Reading a nanobody interface on an MmcQ-like protein

A tyrosine stands in a loop of this bacterial MmcQ-like protein, beside an arginine and near a methionine and a phenylalanine. It offers a binder both a ring to lean on and a hydroxyl to hydrogen bond with. Our binder is a nanobody, and each chain is numbered sequentially. All structures and outcomes here are computed, and none has been confirmed by experiment.

Target sequence: MNTQQAKDLCNSFPAAVEALHGPPSNILTYTVGGKHFAWFKTSEPEQWRFSFRATPERFLELTGMPGVKPARFMARYHWVTIVNVRAFPEDYLRELVQWSYERALASLSKTRQRALLAAIQA

Starting nanobody: QVQLVQSGGGLVQAGGSLRLSCAASVRLYDILLMGWYRQAPGKQRELVADILLDGTLYYADSGKGRFTISRDNAKNTVYLQMNRLKPEDTAVYYCHAIVLSDDGRDAWGQGTQVTVSS

In silico complex, binder last:
């Protein structure tokens, strides 16, 4: 998938919020209930490199792949960075991002989860 | 530029407690990761504990069961509660923050000496 398709994927999740943080942050973030599940780098070098959270097991597998590295300072939290989403298998990327979203949602209280999902379905 | 101002620390006898504080010049919502490192004389700086913006915690083995990291968003402050201190905990303690950014911009506090006497 290309960068725009990856943005569309992140925006497709229930109650997902996109936020652009301009200079000096240069990051485009995706949250649910204030919890980050993905982001893009908006500036050079490696513009549009894509980061999200993985399971501990998948973190090890992913960071062994070409063009995938631990997200800076976030390795102990199992965040990975894909340098170029166009070079990554699309179906696998969808699965990985879905999991990162679900983990972020699950980290909220059940009352908060229900409130967010109910507001969207109205 | 994020500024981190540390307080707490000092001299304490073994078995005692100290609480370190680190106040940030920005809202903690603008900080992705914040925590504590320490450096004993002649040693490399080592991670002690940190807290991710989503509240996930990490503790290094050196302080397991004795140290607690916490945050107060209203005061833009992160705390390290250190209990049952040992002489081996003697070091300069540094607050560390990673700004909410992809490029890994970070800031360090000025350091505070913790000395644990036997």
């Amino acid at each position: 998938m290309n960068t725009q398709q990856a943005k569309d994927l992140c925006n497709s999740f229930p109650a997902a919020v996109e936020a652009l943080h301009g200079p000096p942050s240069n990051i485009l973030t995706y949250t649910v209930g204030g919890k980050h599940f993905a982001w893009f780098k908006t500036s050079e070098p490696e513009q549009w490199r894509f980061s999200f959270r993985a399971t501990p097991e998948r973190f090890l597998e992913l960071t062994g792949m070409p063009g995938v590295k631990p997200a800076r300072f976030m390795a102990r939290y199992h965040w990975v960075t894909i340098v170029n989403v166009r070079a990554f298998p699309e179906d696998y990327l969808r699965e990985l991002v879905q999991w990162s979203y679900e983990r972020a949602l699950a980290s909220l209280s059940k009352t908060r989860q229900r409130a967010l999902l109910a507001a969207i379905q109205a | 530029q994020v500024q981190l101002v540390q307080s707490g620390g000092g001299l304490v006898q073994a078995g005692g407690s100290l609480r370190l504080s680190c106040a940030a010049s920005v809202r903690l919502y603008d900080i992705l990761l914040m925590g504590w490192y320490r450096q004993a004389p002649g040693k490399q700086r080592e991670l002690v504990a940190d807290i991710l913006l989503d509240g996930t915690l990490y503790y290094a083995d050196s302080g397991k069961g004795r140290f607690t990291i916490s945050r107060d968003n209203a005061k833009n402050t992160v705390y390290l509660q250190m209990n049952r201190l040992k002489p081996e905990d003697t070091a300069v303690y540094y607050c560390h923050a990673i700004v909410l950014s992809d490029d890994g911009r970070d800031a360090w506090g000025q350091g505070t000496q913790v000395t644990v006497s036997s």

The tyrosine is target Y77, and the nanobody's CDR1 and CDR2 gather around it. CDR3 reaches across to target P24, S25, W39, K41 and R49. Each step makes substitutions in the incumbent, the best design so far, and is judged against it.

Step 1 pairs D50->W in CDR2 with L100->T in CDR3, and is predicted to be strongly affinity-reducing. D50 forms a salt bridge with target R76 and a hydrogen bond to Y77, while the backbone of L100 bonds to target S25. The variant has no reliable placement. Tryptophan cannot replace that salt bridge, but neither substitution can be blamed alone.

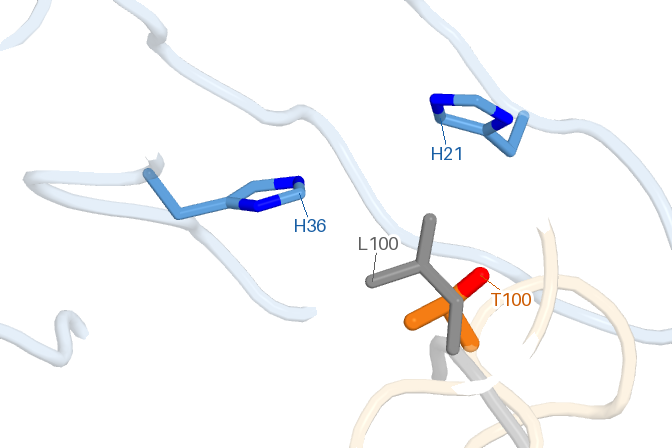
L100->T laid onto the earlier pose near target H21 and H36, with the old side chain gray, the new one orange and target residues blue. Each close-up shows one of several predicted models, with close polar atoms joined by dashes; the description keeps to bonds found in a majority of the models.

Step 2 makes L33->F in CDR1, and the variant is predicted to bind far worse. The leucine rests against target Y77, whereas phenylalanine yields no trustworthy pose. Both are hydrophobic, so the likely difficulty is shape: a rigid ring may not fit where a branched chain does.

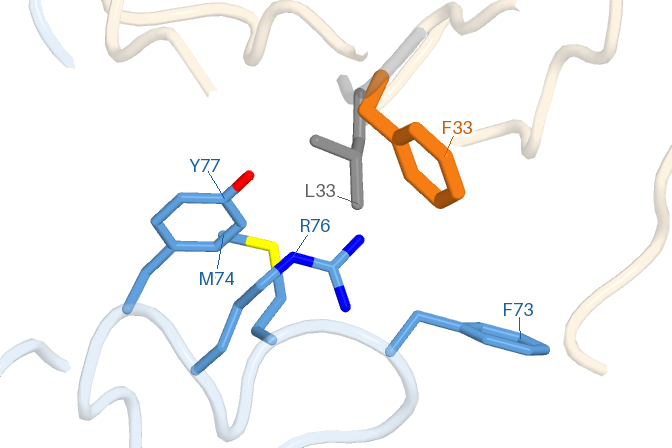
L33->F with target F73, M74, R76 and Y77.

Step 3 combines D102->R and R105->T in CDR3, and modelled binding deteriorates sharply. D102 pairs with target R49, hydrogen bonds to W39 and lies against K41. R105 lies against target P24 and bonds to its backbone. No dependable complex emerges, and with both positions changed we cannot apportion the loss.

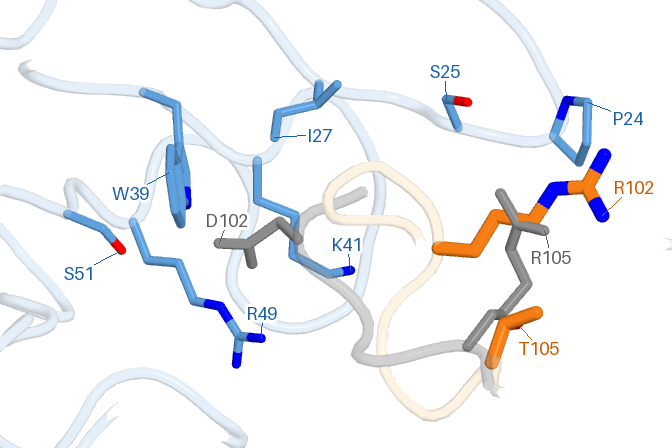
D102->R and R105->T laid onto the earlier pose, near target P24, S25, W39, K41 and R49.

In step 4, R105->A lowers predicted binding. Alanine is too short to keep the arginine's hold on target P24 and makes no lasting contact. Nanobody D103 gains a hydrogen bond to target S43, which apparently does not compensate.

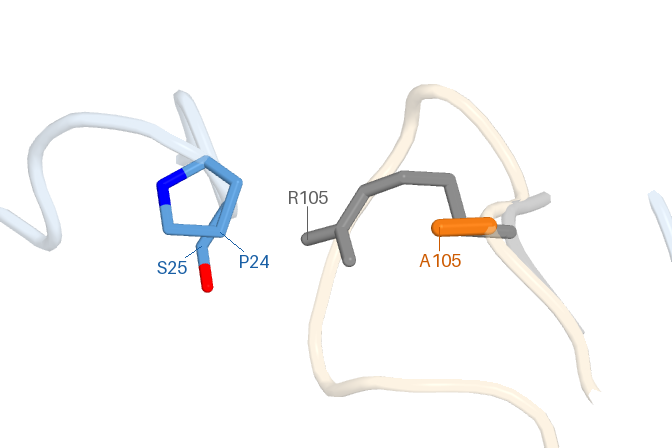
R105->A with target P24 and S25.

Step 5 tries L52->W in CDR2, and the computed verdict is a severely impaired binder. L52 sits against target M74 and Y77, a good hydrophobic match. With tryptophan the complex cannot be placed with confidence, which suggests little spare room there.

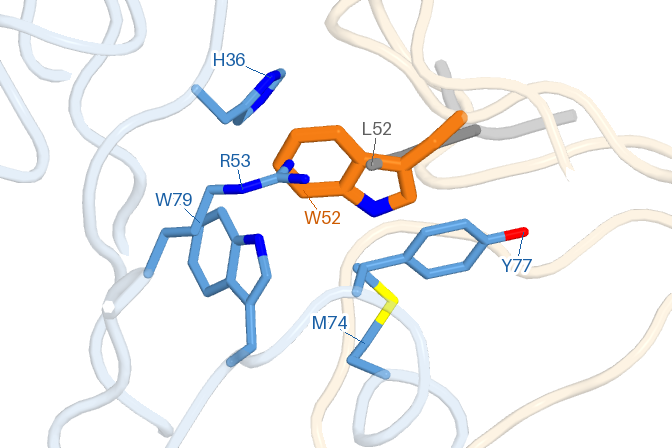
L52->W with target H36, R53, M74, Y77 and W79.

When step 6 introduces L100->K, expected binding declines steeply. The leucine's backbone bonds to target S25, and the lysine variant finds no convincing pose. Lysine has the same backbone, so that contact does not explain the result. Its charge may be unwelcome here.

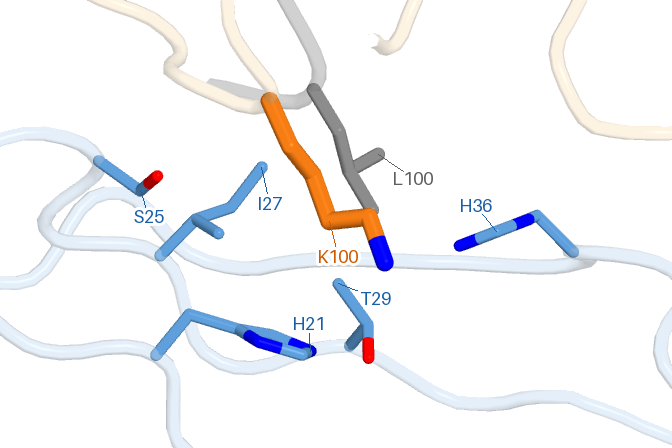
L100->K with target H21, S25, I27, T29 and H36.

Step 7 tests D102->R alone, and it is predicted to be strongly affinity-reducing. The aspartate's salt bridge with target R49 gives way to an uncertain pose. Arginine would bring positive charge toward target R49 and K41, a plausible cause. This substitution suffices for a loss like that of step 3.

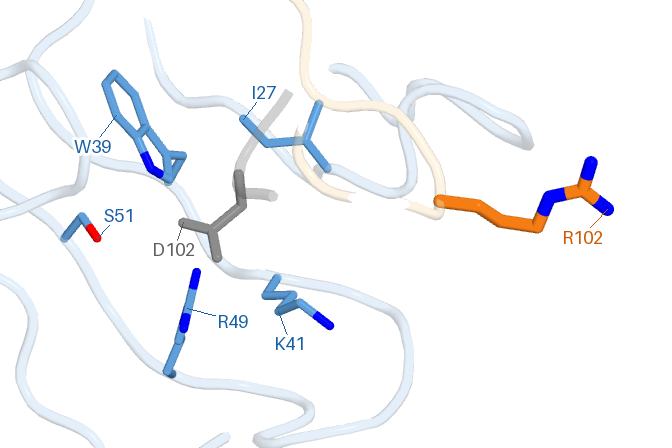
D102->R laid onto the earlier pose, near target W39, K41 and R49.

Step 8 makes L33->P, and the variant is predicted to bind worse. Proline touches target F73 and M74 in place of Y77. Nanobody I31 picks up target H36 and W39, but L32 leaves W39 and R105 releases P24. Proline's constrained backbone may shift the fit. Taken with step 2, this suggests that leucine's particular shape suits the position.

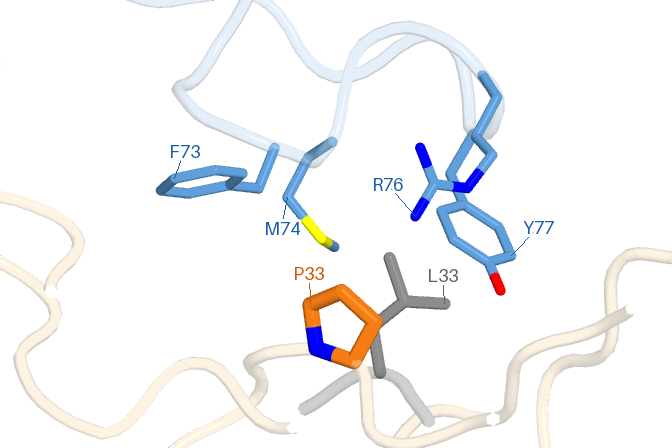
L33->P with target F73, M74, R76 and Y77.

Step 9 combines G104->N and D106->E in CDR3, and modelled binding improves. Glycine only grazes target R72 and F73, whereas asparagine hydrogen bonds to the backbone of R72. Glutamate, a carbon longer than aspartate, turns a glancing touch on F73 into packing. Either substitution, or both, may be responsible.

Contacts also move elsewhere. Nanobody D54 reaches target S107, T56 bonds to target R103, and L53 takes over from D54 a backbone hydrogen bond to target K35. L100 loses its bond to target S25, and R105 stops packing against P24. The double variant becomes the incumbent.

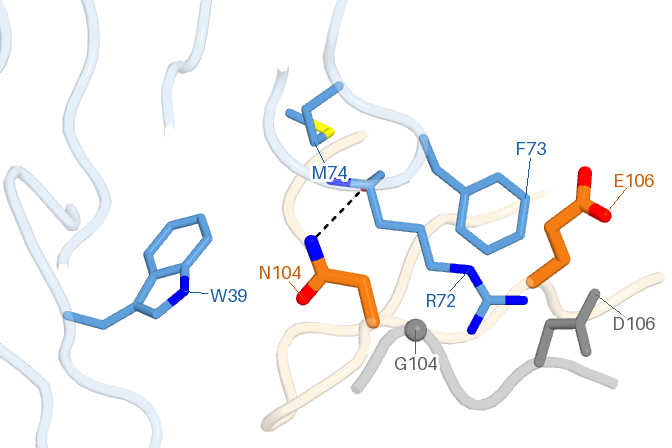
G104->N and D106->E with target W39, R72, F73 and M74.

In step 10, D54->S in CDR2 together with L100->R greatly lowers predicted binding. In this incumbent, D54 forms salt bridges with target R53 and R103, and L100 nestles against target I27, H36 and W39. The variant has no credible placement. It removes an acid from basic partners and puts a charge on a largely nonpolar patch, and either could hurt.

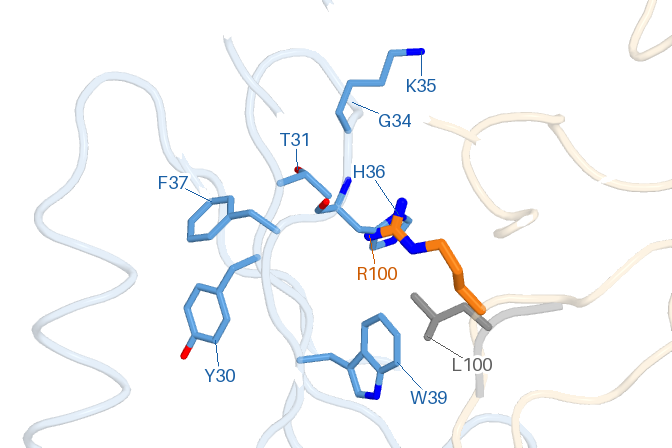
L100->R laid onto the earlier pose, near target K35, H36, F37 and W39.

Step 11 tries I98->L in CDR3, and the computed verdict is a severely impaired binder. Isoleucine contacts target F73 and M74, while leucine keeps only F73. Nanobody L100 gains target T29, and D54 loses S107. These modest shifts hardly explain so large a drop, though the position of the side chain's branch may matter.

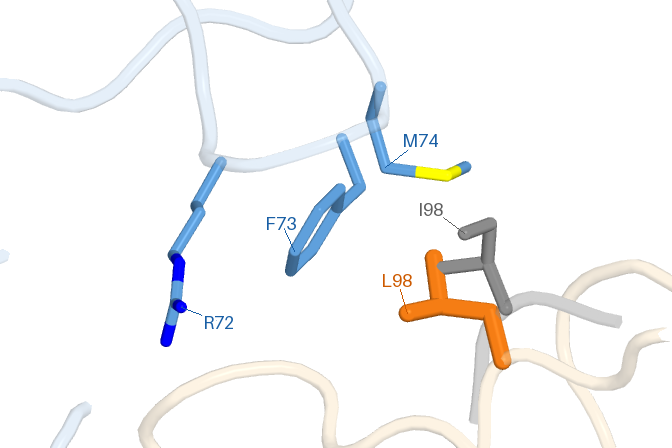
I98->L with target R72, F73 and M74.

When step 12 introduces D102->P, expected binding declines steeply. D102 now pairs with target K41, hydrogen bonds to N26 and S43, and uses its backbone to bond with S25 and R49. The proline variant has no settled pose. Like arginine, proline lacks the carboxylate that seems to hold this network together, and it also lacks a backbone NH.

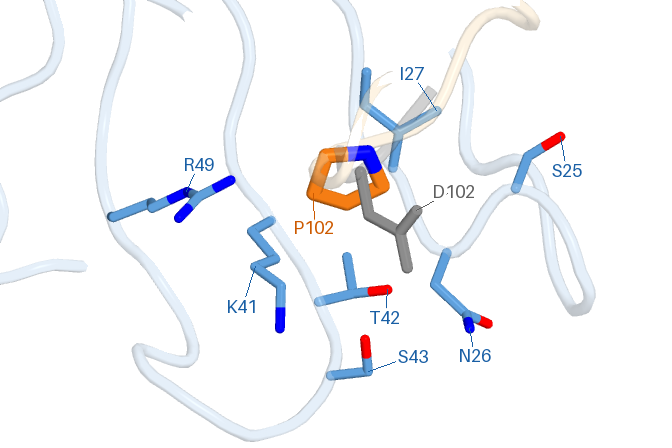
D102->P with target S25, N26, K41, S43 and R49.

Step 13 makes L57->A in CDR2, and it is predicted to be affinity-enhancing. The leucine has no persistent target contact, and alanine merely brushes target Y77. Its neighbours gain more: nanobody D50 and Y58 form backbone hydrogen bonds with Y77, and D54 settles against target K35. Trimming the side chain may let CDR2 seat more closely. A57 joins N104 and E106 in the incumbent.

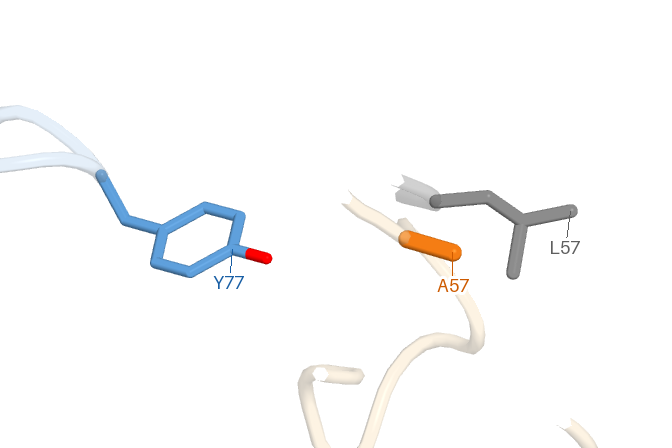
L57->A with target Y77.

Step 14 pairs I51->E in CDR2 with E106->Y in CDR3, and the variant is predicted to bind far worse. I51 only skims target Y77, E106 rests on target F73, and the variant's position is left uncertain. Residue 51 usually faces into a nanobody's core, where charge is costly, and tyrosine might crowd F73. This step cannot separate those possibilities.

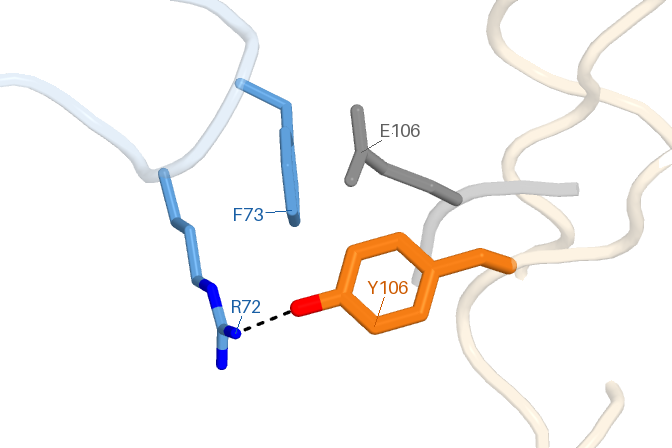
E106->Y with target R72 and F73.

Step 15 makes L53->E in CDR2, and modelled binding improves. Leucine lies against target K35 and bonds to it through the backbone. Glutamate gives up that bond but packs along both K35 and H36, and hydrogen bonds to the side chain and backbone of H36. A long polar side chain seems to suit this strand, and the gain comes despite nanobody D103 losing a salt bridge with target K41. E53 is carried forward.

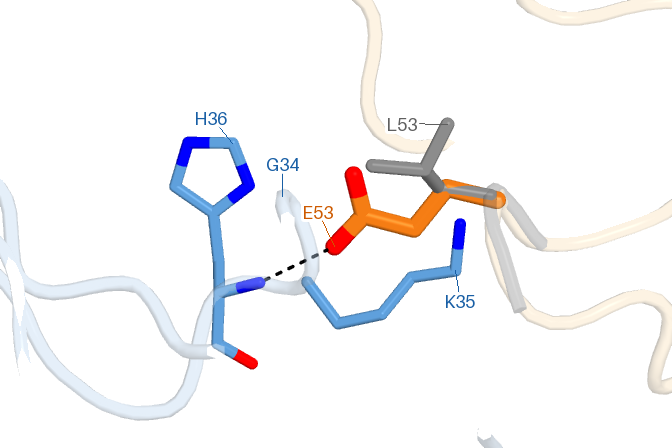
L53->E with target G34, K35 and H36.

In step 16, S101->T in CDR3 keeps predicted binding about steady. Serine sits against target S25, while threonine only brushes S25 and I27. The extra methyl group brings no evident benefit, so the incumbent keeps serine.

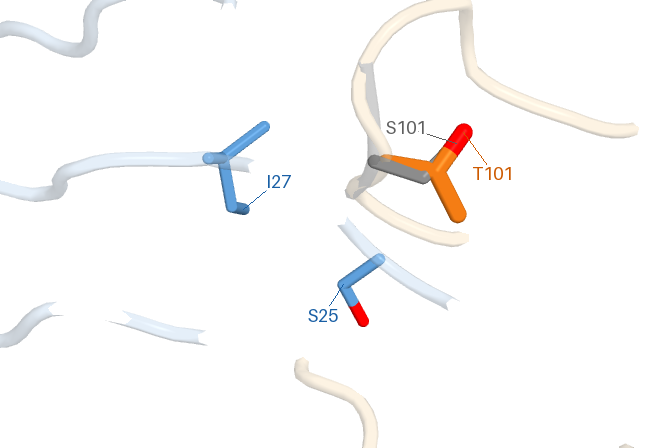
S101->T with target S25 and I27.

The best design overall is the one from step 15, carrying L53->E, L57->A, G104->N and D106->E. It is predicted to bind far better than the start, and its interface is modelled with confidence.

Final nanobody: QVQLVQSGGGLVQAGGSLRLSCAASVRLYDILLMGWYRQAPGKQRELVADILEDGTAYYADSGKGRFTISRDNAKNTVYLQMNRLKPEDTAVYYCHAIVLSDDNREAWGQGTQVTVSS

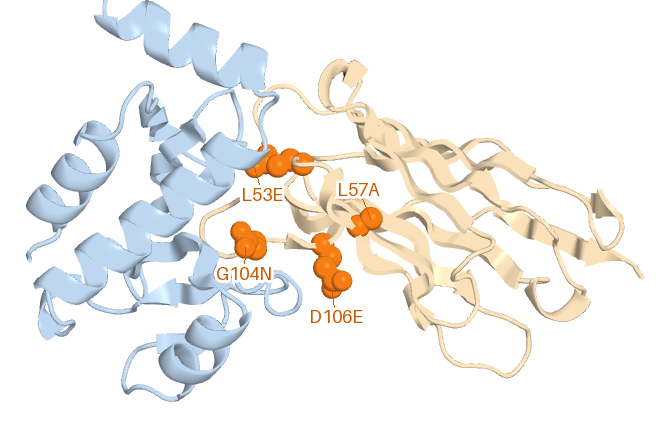
The whole final complex, with the target pale blue, the binder pale orange and the side chains that differ from the start as orange spheres.

What does this target want? Against its F73, M74 and Y77, the predictions favor aliphatic side chains of particular shapes: leucine at binder positions 33 and 52, and isoleucine at 98. Leucine at 100 suits the patch formed by target I27, H36 and W39.

Around these hydrophobic contacts, the predictions favor acids. Binder D102 faces target N26, K41, S43 and R49, and E53 engages target H36. D50 pairs with target R76, and D54 with target R53 and R103, although neither aspartate is tested alone. The favored design also has a small residue at 57, and N104 and E106 together against the target's R72 and F73. Position 101 accepts serine or threonine.

The predictions argue against large aromatics at binder positions 33 and 52, positive charge at 100 and 102, and proline at 33 and 102. They also disfavor leucine at 98 and, at least in the starting design, shortening R105 to alanine.